Mutating a nanobody against a polymerase beta nucleotidyltransferase domain

The starting design is a nanobody (VHH) modelled against a polymerase beta nucleotidyltransferase domain-containing protein, possibly just one domain of it. Every structure and outcome here comes from computation, not from laboratory measurement.

Target sequence: MHLSEECKKKIVDFLREKFKPKFIYLFGSFAKGEGREDSDIDLAIYTDEVIGPYDLFLAANLLSFEVKRDVQIVHLKDTTTVFAAQIVGTREVLYCEDEQQMAYYNIRALKDYAKLNEERKMILDAIERDGKIYG

Starting nanobody: EVQLVESGGGLVQPGGSLRLSCTASGMLSSDNSMGWYRQAPGNQRELAATIVTNGEILYADSVKGRFTISRDKNTVYLQMNSLKPEDTAVYYCHLKQLLYANMPIKYWGQGTQVTVSS

Structure prediction before any mutation:
């Protein structure tokens, strides 16, 4: 199932008031249209301002009561390379006020992931070639 | 690993009271929330009450004024007063804690039955 447009509007309005994000992604099961009655709402936001992880945690708890589902919120500047790529690759864009900055972020996230995979491949190939045991 | 142990459920008449408790075993992060969801037969699990480590408390509208959540370290309490038949449900202790990479980890208790029946 997908989130309703009413639910998406509540989410966007809440997050814009709280954090003034440049853009907001939905990801996870609802972004894939695979949401269930007990599925969480997984959200990612981007802003140039510094936001502590506790502020996101508190906002997620508040929003959960508004939308009557568990909500999780991450800041895209603070995610790992692997997680950022997963979010970008599965995203639904809920809100965007700066299309160029969003495009730059998405390209950078996928580029960093591709570089990470290239580096890991070289290490794994070297291990295989040299016959070293890691145990 | 964190485990949650609930207690305090039971059978009570309408208008009665019960007190639930839930203790989290293990090391908790400094940023977490504890609380209860409840699930009546045939219904979705609903968030009833939560308390965050900063002391902020949230209640569902259906329980405001009748339920009081409080916390002492790793133990959370739910005082349920003026109980109604519609409060009949399995109550699940819930812990959500903030760890590395800013994705919270969630834990569930086994549930404790609350039955309000005349």
């Amino acid at each position: 199932m997908h989130l309703s447009e009413e639910c998406k509007k509540k989410i966007v309005d809440f997050l814009r008031e709280k954090f003034k994000p440049k853009f907001i992604y939905l990801f996870g099961s609802f972004a894939k249209g695979e949401g269930r009655e007990d599925s969480d709402i997984d959200l990612a936001i981007y802003t140039d301002e510094v936001i502590g992880p506790y502020d996101l945690f508190l906002a997620a708890n508040l929003l959960s009561f508004e939308v009557k589902r568990d909500v999780q919120i991450v800041h895209l500047k603070d995610t790992t390379t692997v997680f950022a790529a997963q979010i970008v690759g599965t995203r639904e864009v809920l809100y965007c006020e700066d299309e160029q900055q969003m495009a730059y972020y998405n390209i950078r996230a996928l580029k960093d992931y591709a570089k990470l995979n290239e580096e890991r491949k070289m290490i794994l190939d070297a291990i295989e070639r040299d016959g070293k045991i890691y145990g | 690993e964190v485990q949650l142990v609930e207690s305090g459920g039971g059978l009570v008449q309408p208008g009665g009271s019960l007190r639930l408790s839930c203790t989290a075993s293990g090391m908790l992060s400094s940023d977490n929330s504890m609380g209860w969801y409840r699930q009546a037969p045939g219904n979705q699990r609903e968030l009833a009450a939560t308390i965050v480590t900063n002391g902020e408390i949230l209640y569902a509208d259906s329980v405001k004024g009748r339920f009081t959540i409080s916390r002492d370290k790793n133990t959370v309490y739910l005082q349920m007063n003026s109980l109604k038949p519609e409060d009949t449900a399995v109550y699940y202790c819930h812990l959500k804690q903030l760890l590395y990479a800013n994705m919270p980890i969630k834990y569930w208790g086994q549930g404790t039955q609350v039955t309000v029946s005349s």

Residues are numbered sequentially along each chain, not by an antibody scheme. All three CDR loops and part of the framework meet a largely hydrophobic helical surface formed by the target's Y54, F57, L58, N61, L62 and F65. In CDR3, the binder's K96 and K106 form salt bridges with target D70, K106 also pairs with D40, and binder M103 lies against target F27, Q72, V74 and F83. Each round makes a mutation in the template, the best design so far.

Q: Does D31M, in CDR1, improve predicted binding to the target?

A: Yes. The aspartate rests against target Y54, while methionine reaches both Y54 and F57. A flexible, nonpolar side chain probably suits these rings better than a charge, even though the binder's V52 and N54 lose their contacts with Y54. D31M joins the template.

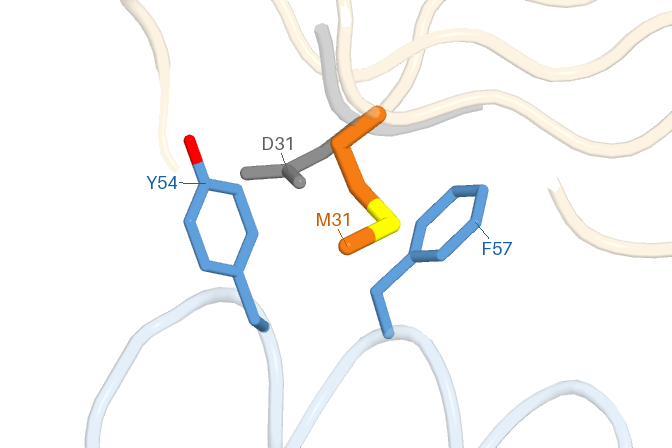
D31M beside target Y54 and F57, with the old side chain in gray, the new one in orange and target residues in blue. Dashes in these pictures mark polar contacts in a single prediction; the discussion ignores those that don't recur across predictions.

Q: Is S30G, next door in CDR1, likely to make the binder stickier?

A: No, predicted binding is about unchanged. The serine only grazes target Y54, and glycine makes no lasting contact, so there seems little to lose. Binder M31 gains contact with target L58, and binder K96 a hydrogen bond to target N61, without evident benefit. The template stays.

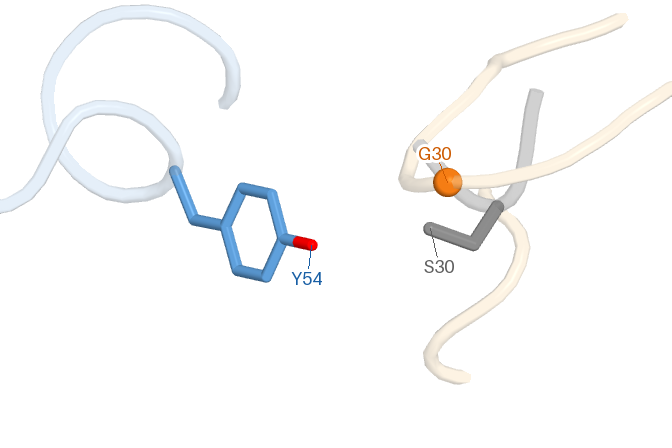
S30G with target Y54.

Q: Does Y59Q, in CDR2, leave the binder's affinity intact?

A: No, predicted affinity drops. Tyrosine and glutamine both just brush target F65, so direct contacts explain little. Binder T50 loses its packing on F65, although V52 and N54 regain target Y54. The tyrosine may help support this side of the nanobody, and it stays.

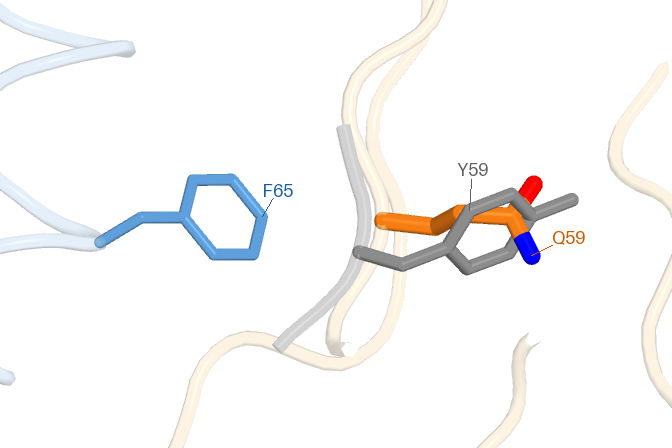
Y59Q with target F65.

Q: How does S33D, in CDR1, stack up against the template?

A: Behind it in predicted binding. In the template, the serine lies against target F57 and hydrogen-bonds to N61. Aspartate keeps the bond but loses the ring contact, and binder T50 comes off target F65. A charge is probably costly so close to this hydrophobic surface.

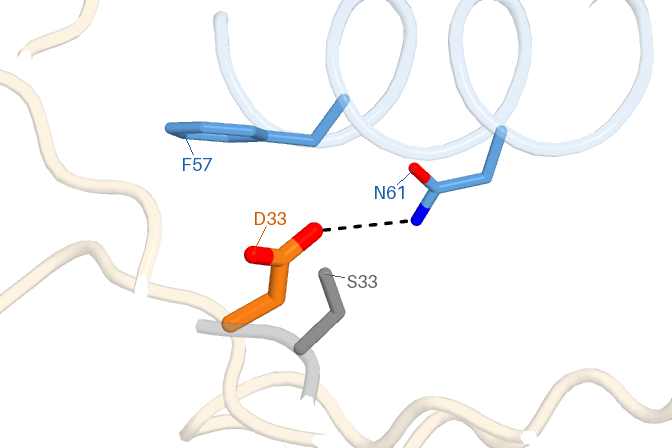
S33D with target F57 and N61.

Q: Would you keep the V52I variant, in CDR2, or drop it?

A: Either way, since predicted binding hardly shifts. Valine touches target F57 and L58. The larger isoleucine touches Y54, F57 and N61, and binder N54 recovers its hydrogen bond to Y54. The extra reach brings no clear advantage, so the template keeps valine.

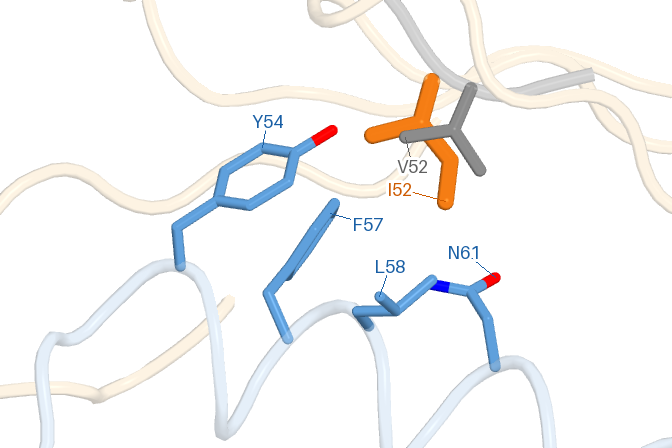
V52I among target Y54, F57, L58 and N61.

Q: Does S30N, back in CDR1, improve binding?

A: No, it is predicted to be roughly neutral. Like glycine, asparagine gives up the serine's faint contact with target Y54. Three different residues now fare alike here, suggesting that this position contributes little. The template is unchanged.

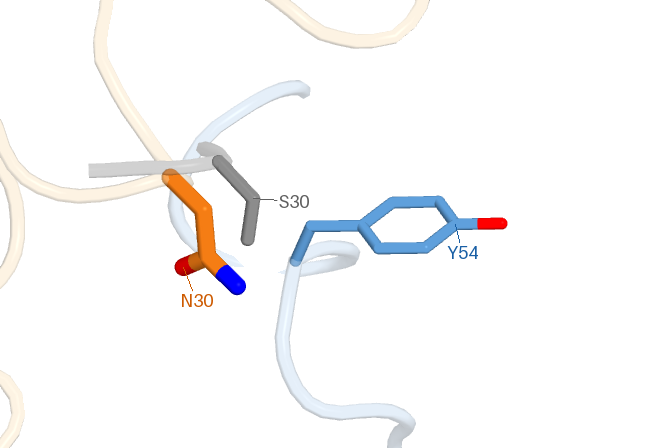
S30N with target Y54.

Q: Is V52P, in CDR2, likely to make the binder stickier?

A: Yes, it is predicted to be far stickier. Proline keeps the valine's contact with target L58 but gives up F57. Binder N54 gains a backbone hydrogen bond with target Y54, and binder K96 bonds to target N61, as it also does in some rounds that bring no gain. Since the bulkier isoleucine is neutral, a plausible explanation is that proline's ring restrains the backbone in a shape that fits this helix. V52P joins D31M in the template.

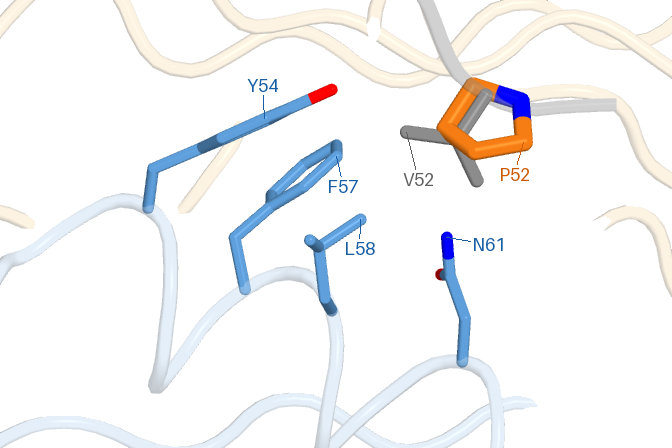
V52P among target Y54, F57, L58 and N61.

Q: Does K106R, in CDR3, leave affinity intact?

A: No, computed affinity falls. Arginine keeps the lysine's salt bridges to target D40 and D70, adds one to D42, and touches Q72. However, the binder's L47, T50 and M103 lose contact with target S64, F65 and Q72, respectively. The larger charged group may shift the binder at a cost that the added salt bridge cannot repay. Lysine stays.

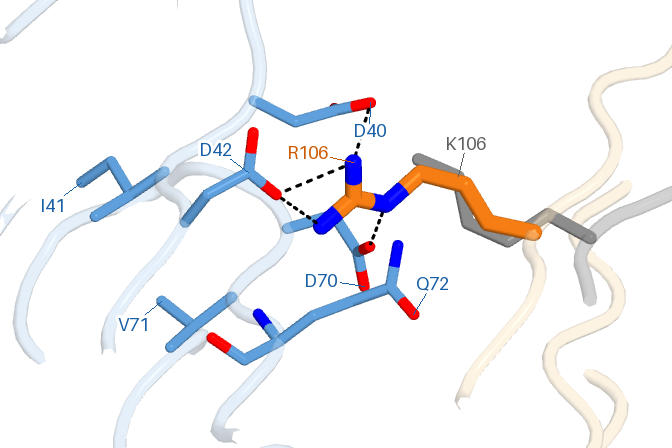
K106R with target D40, D42, D70 and Q72 among the residues drawn.

Q: How does T53S, in CDR2, compare with the template?

A: Roughly level in predicted binding. Threonine makes both a side-chain and a backbone hydrogen bond with target Y54, and serine keeps the former. Both carry a hydroxyl, and the methyl group seems dispensable. The template retains threonine.

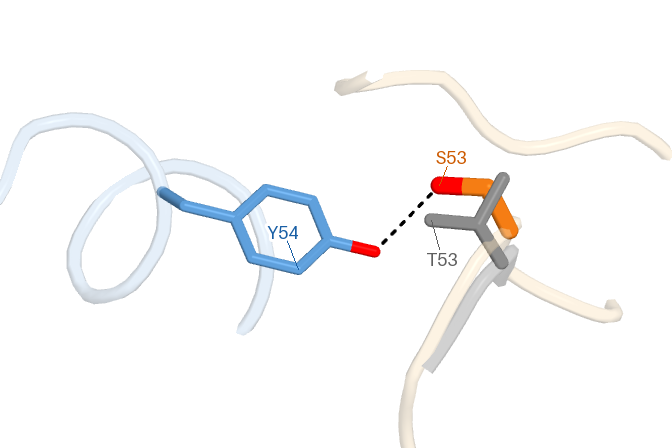
T53S with target Y54.

Q: Would you keep or drop the K106A variant, in CDR3?

A: Drop it, because predicted binding suffers. Alanine loses the salt bridges to target D40 and D70 and only skims D70 and Q72. The binder's L47, T50 and M103 also lose the same contacts as with arginine. Together, the two variants suggest that this acidic patch favors lysine's particular combination of charge and shape.

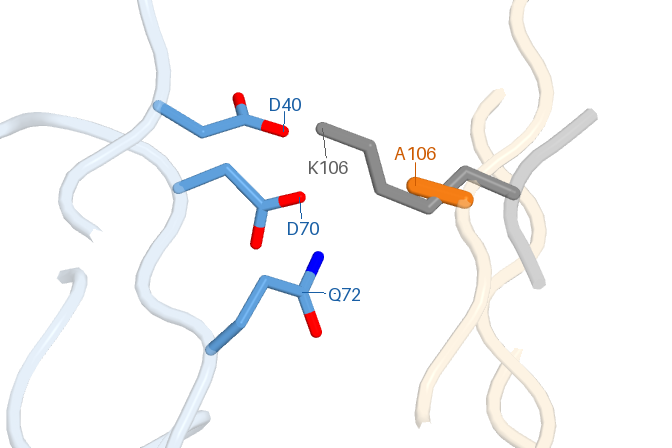
K106A with target D40, D70 and Q72.

Q: Does A101S, in CDR3, improve binding?

A: No, the prediction is about neutral. Alanine sits at the edge of contact with target D78, and the serine's hydroxyl finds no steady partner on the target. The template keeps alanine.

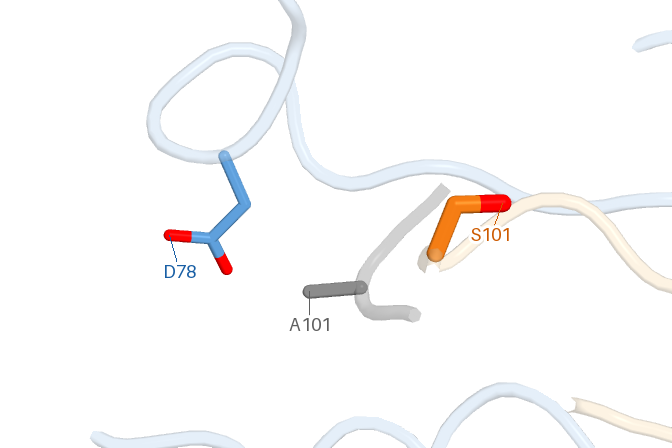
A101S with target D78.

Q: Is L98Y, also in CDR3, likely to make the binder stickier?

A: Yes, likely stickier according to the prediction. Leucine lies against target P53 and F57. Tyrosine lies against Y54 and F57 and hydrogen-bonds to the backbone of P53, while binder M31 settles onto F57. A ring with a polar tip appears well matched to two aromatic neighbors and an available backbone group. The gain comes even though binder T53 and N54 each lose a hydrogen bond with target Y54. L98Y enters the template.

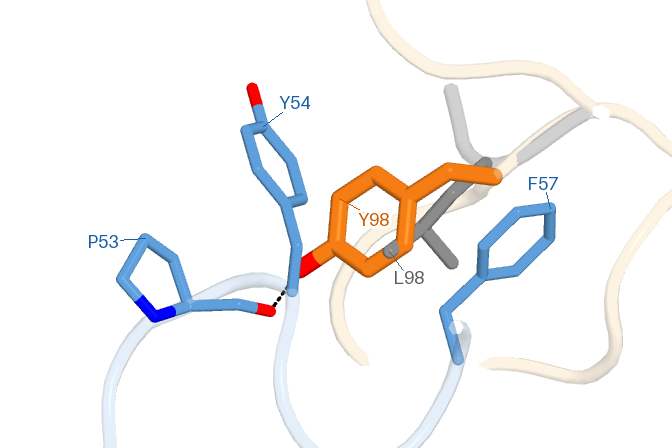
L98Y with target P53, Y54 and F57.

Q: Does I57T, in CDR2, leave affinity intact?

A: No, predicted affinity declines. Neither isoleucine nor threonine holds a contact with the target, so the effect is presumably indirect. Binder M31 loses target F57 and binder Y98 loses target Y54, which may outweigh new hydrogen bonds to Y54 from binder N32 and T53. Isoleucine stays.

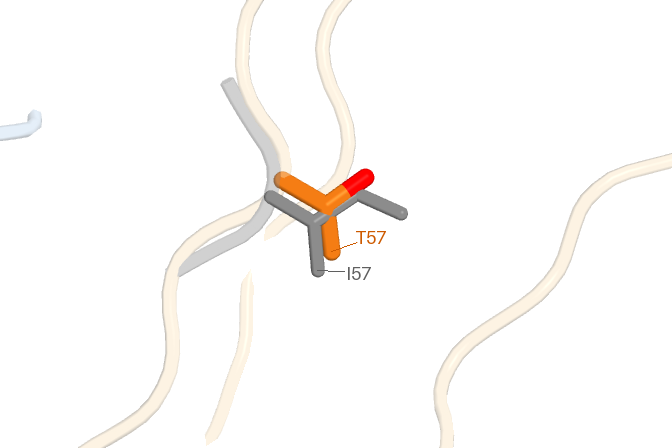
I57T, with no target residue close enough to be drawn.

Q: How does N32S, in CDR1, stack up against the template?

A: Behind it in modelled binding. Asparagine makes only a glancing contact with target F57, while serine gains a backbone hydrogen bond with Y54. The contacts do not explain the loss, and the template keeps asparagine.

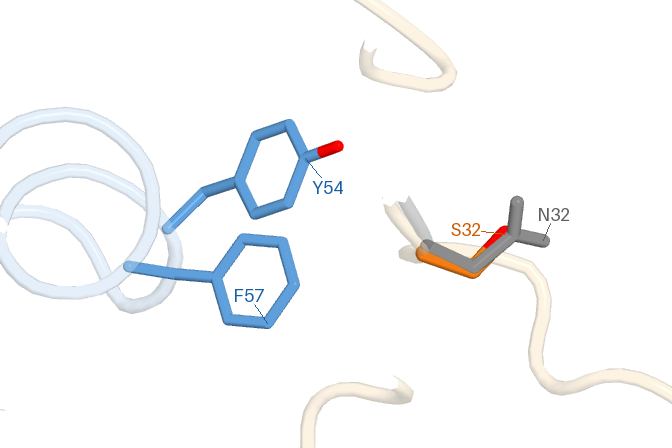
N32S with target Y54 and F57.

Q: Would you keep or drop the E56P variant, in CDR2?

A: Drop it, as predicted binding suffers greatly. Glutamate grazes target L62 and proline grazes L58, while binder M31 loses target F57. These small changes hardly account for so large a drop. Proline restricts the backbone and removes its amide hydrogen, which this part of the loop may not tolerate.

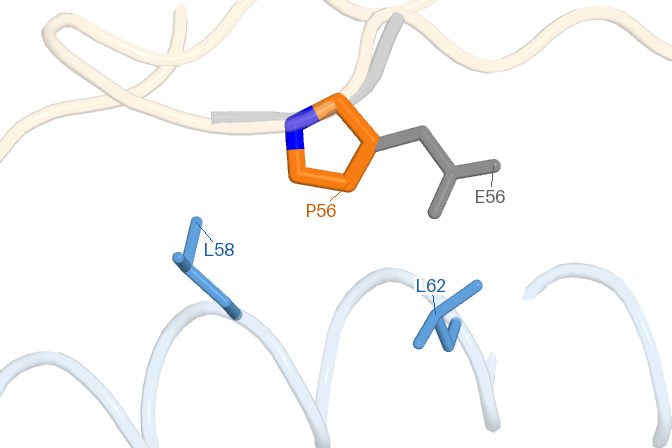
E56P with target L58 and L62.

The best design overall is D31M+V52P+L98Y. It is predicted to bind far better than the start, and its interface is modelled with confidence.

Final nanobody: EVQLVESGGGLVQPGGSLRLSCTASGMLSSMNSMGWYRQAPGNQRELAATIPTNGEILYADSVKGRFTISRDKNTVYLQMNSLKPEDTAVYYCHLKQYLYANMPIKYWGQGTQVTVSS

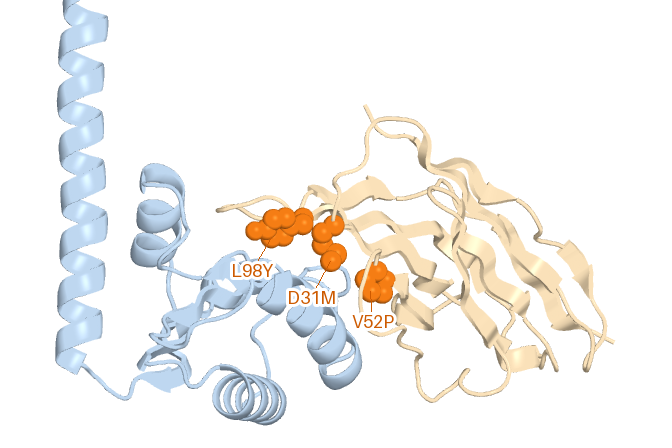
The final complex, with the target in pale blue, the binder in pale orange and the side chains that differ from the start as orange spheres.

Against this target, the predictions favor nonpolar and aromatic side chains over its Y54 and F57: methionine at binder position 31, and tyrosine at 98, where it also bonds to the target's backbone. They favor proline at 52 against target L58, a small uncharged serine at 33 beside target F57 and N61, and lysine at 106 facing target D40 and D70. The binder's Y37 and K96 on target D70, its L47, T50 and L58 around target F65, and its M103 against target F27 and F83 also carry the modelled interface, though none is varied here.

Binder positions 30, 53 and 101 tolerate the small changes tried. The predictions argue against aspartate at 33, arginine or alanine at 106, and especially proline at 56. They also favor keeping the binder's N32, I57 and Y59, despite little or no direct contact, and give no reason to expect that an extra hydrogen bond or salt bridge will by itself strengthen binding.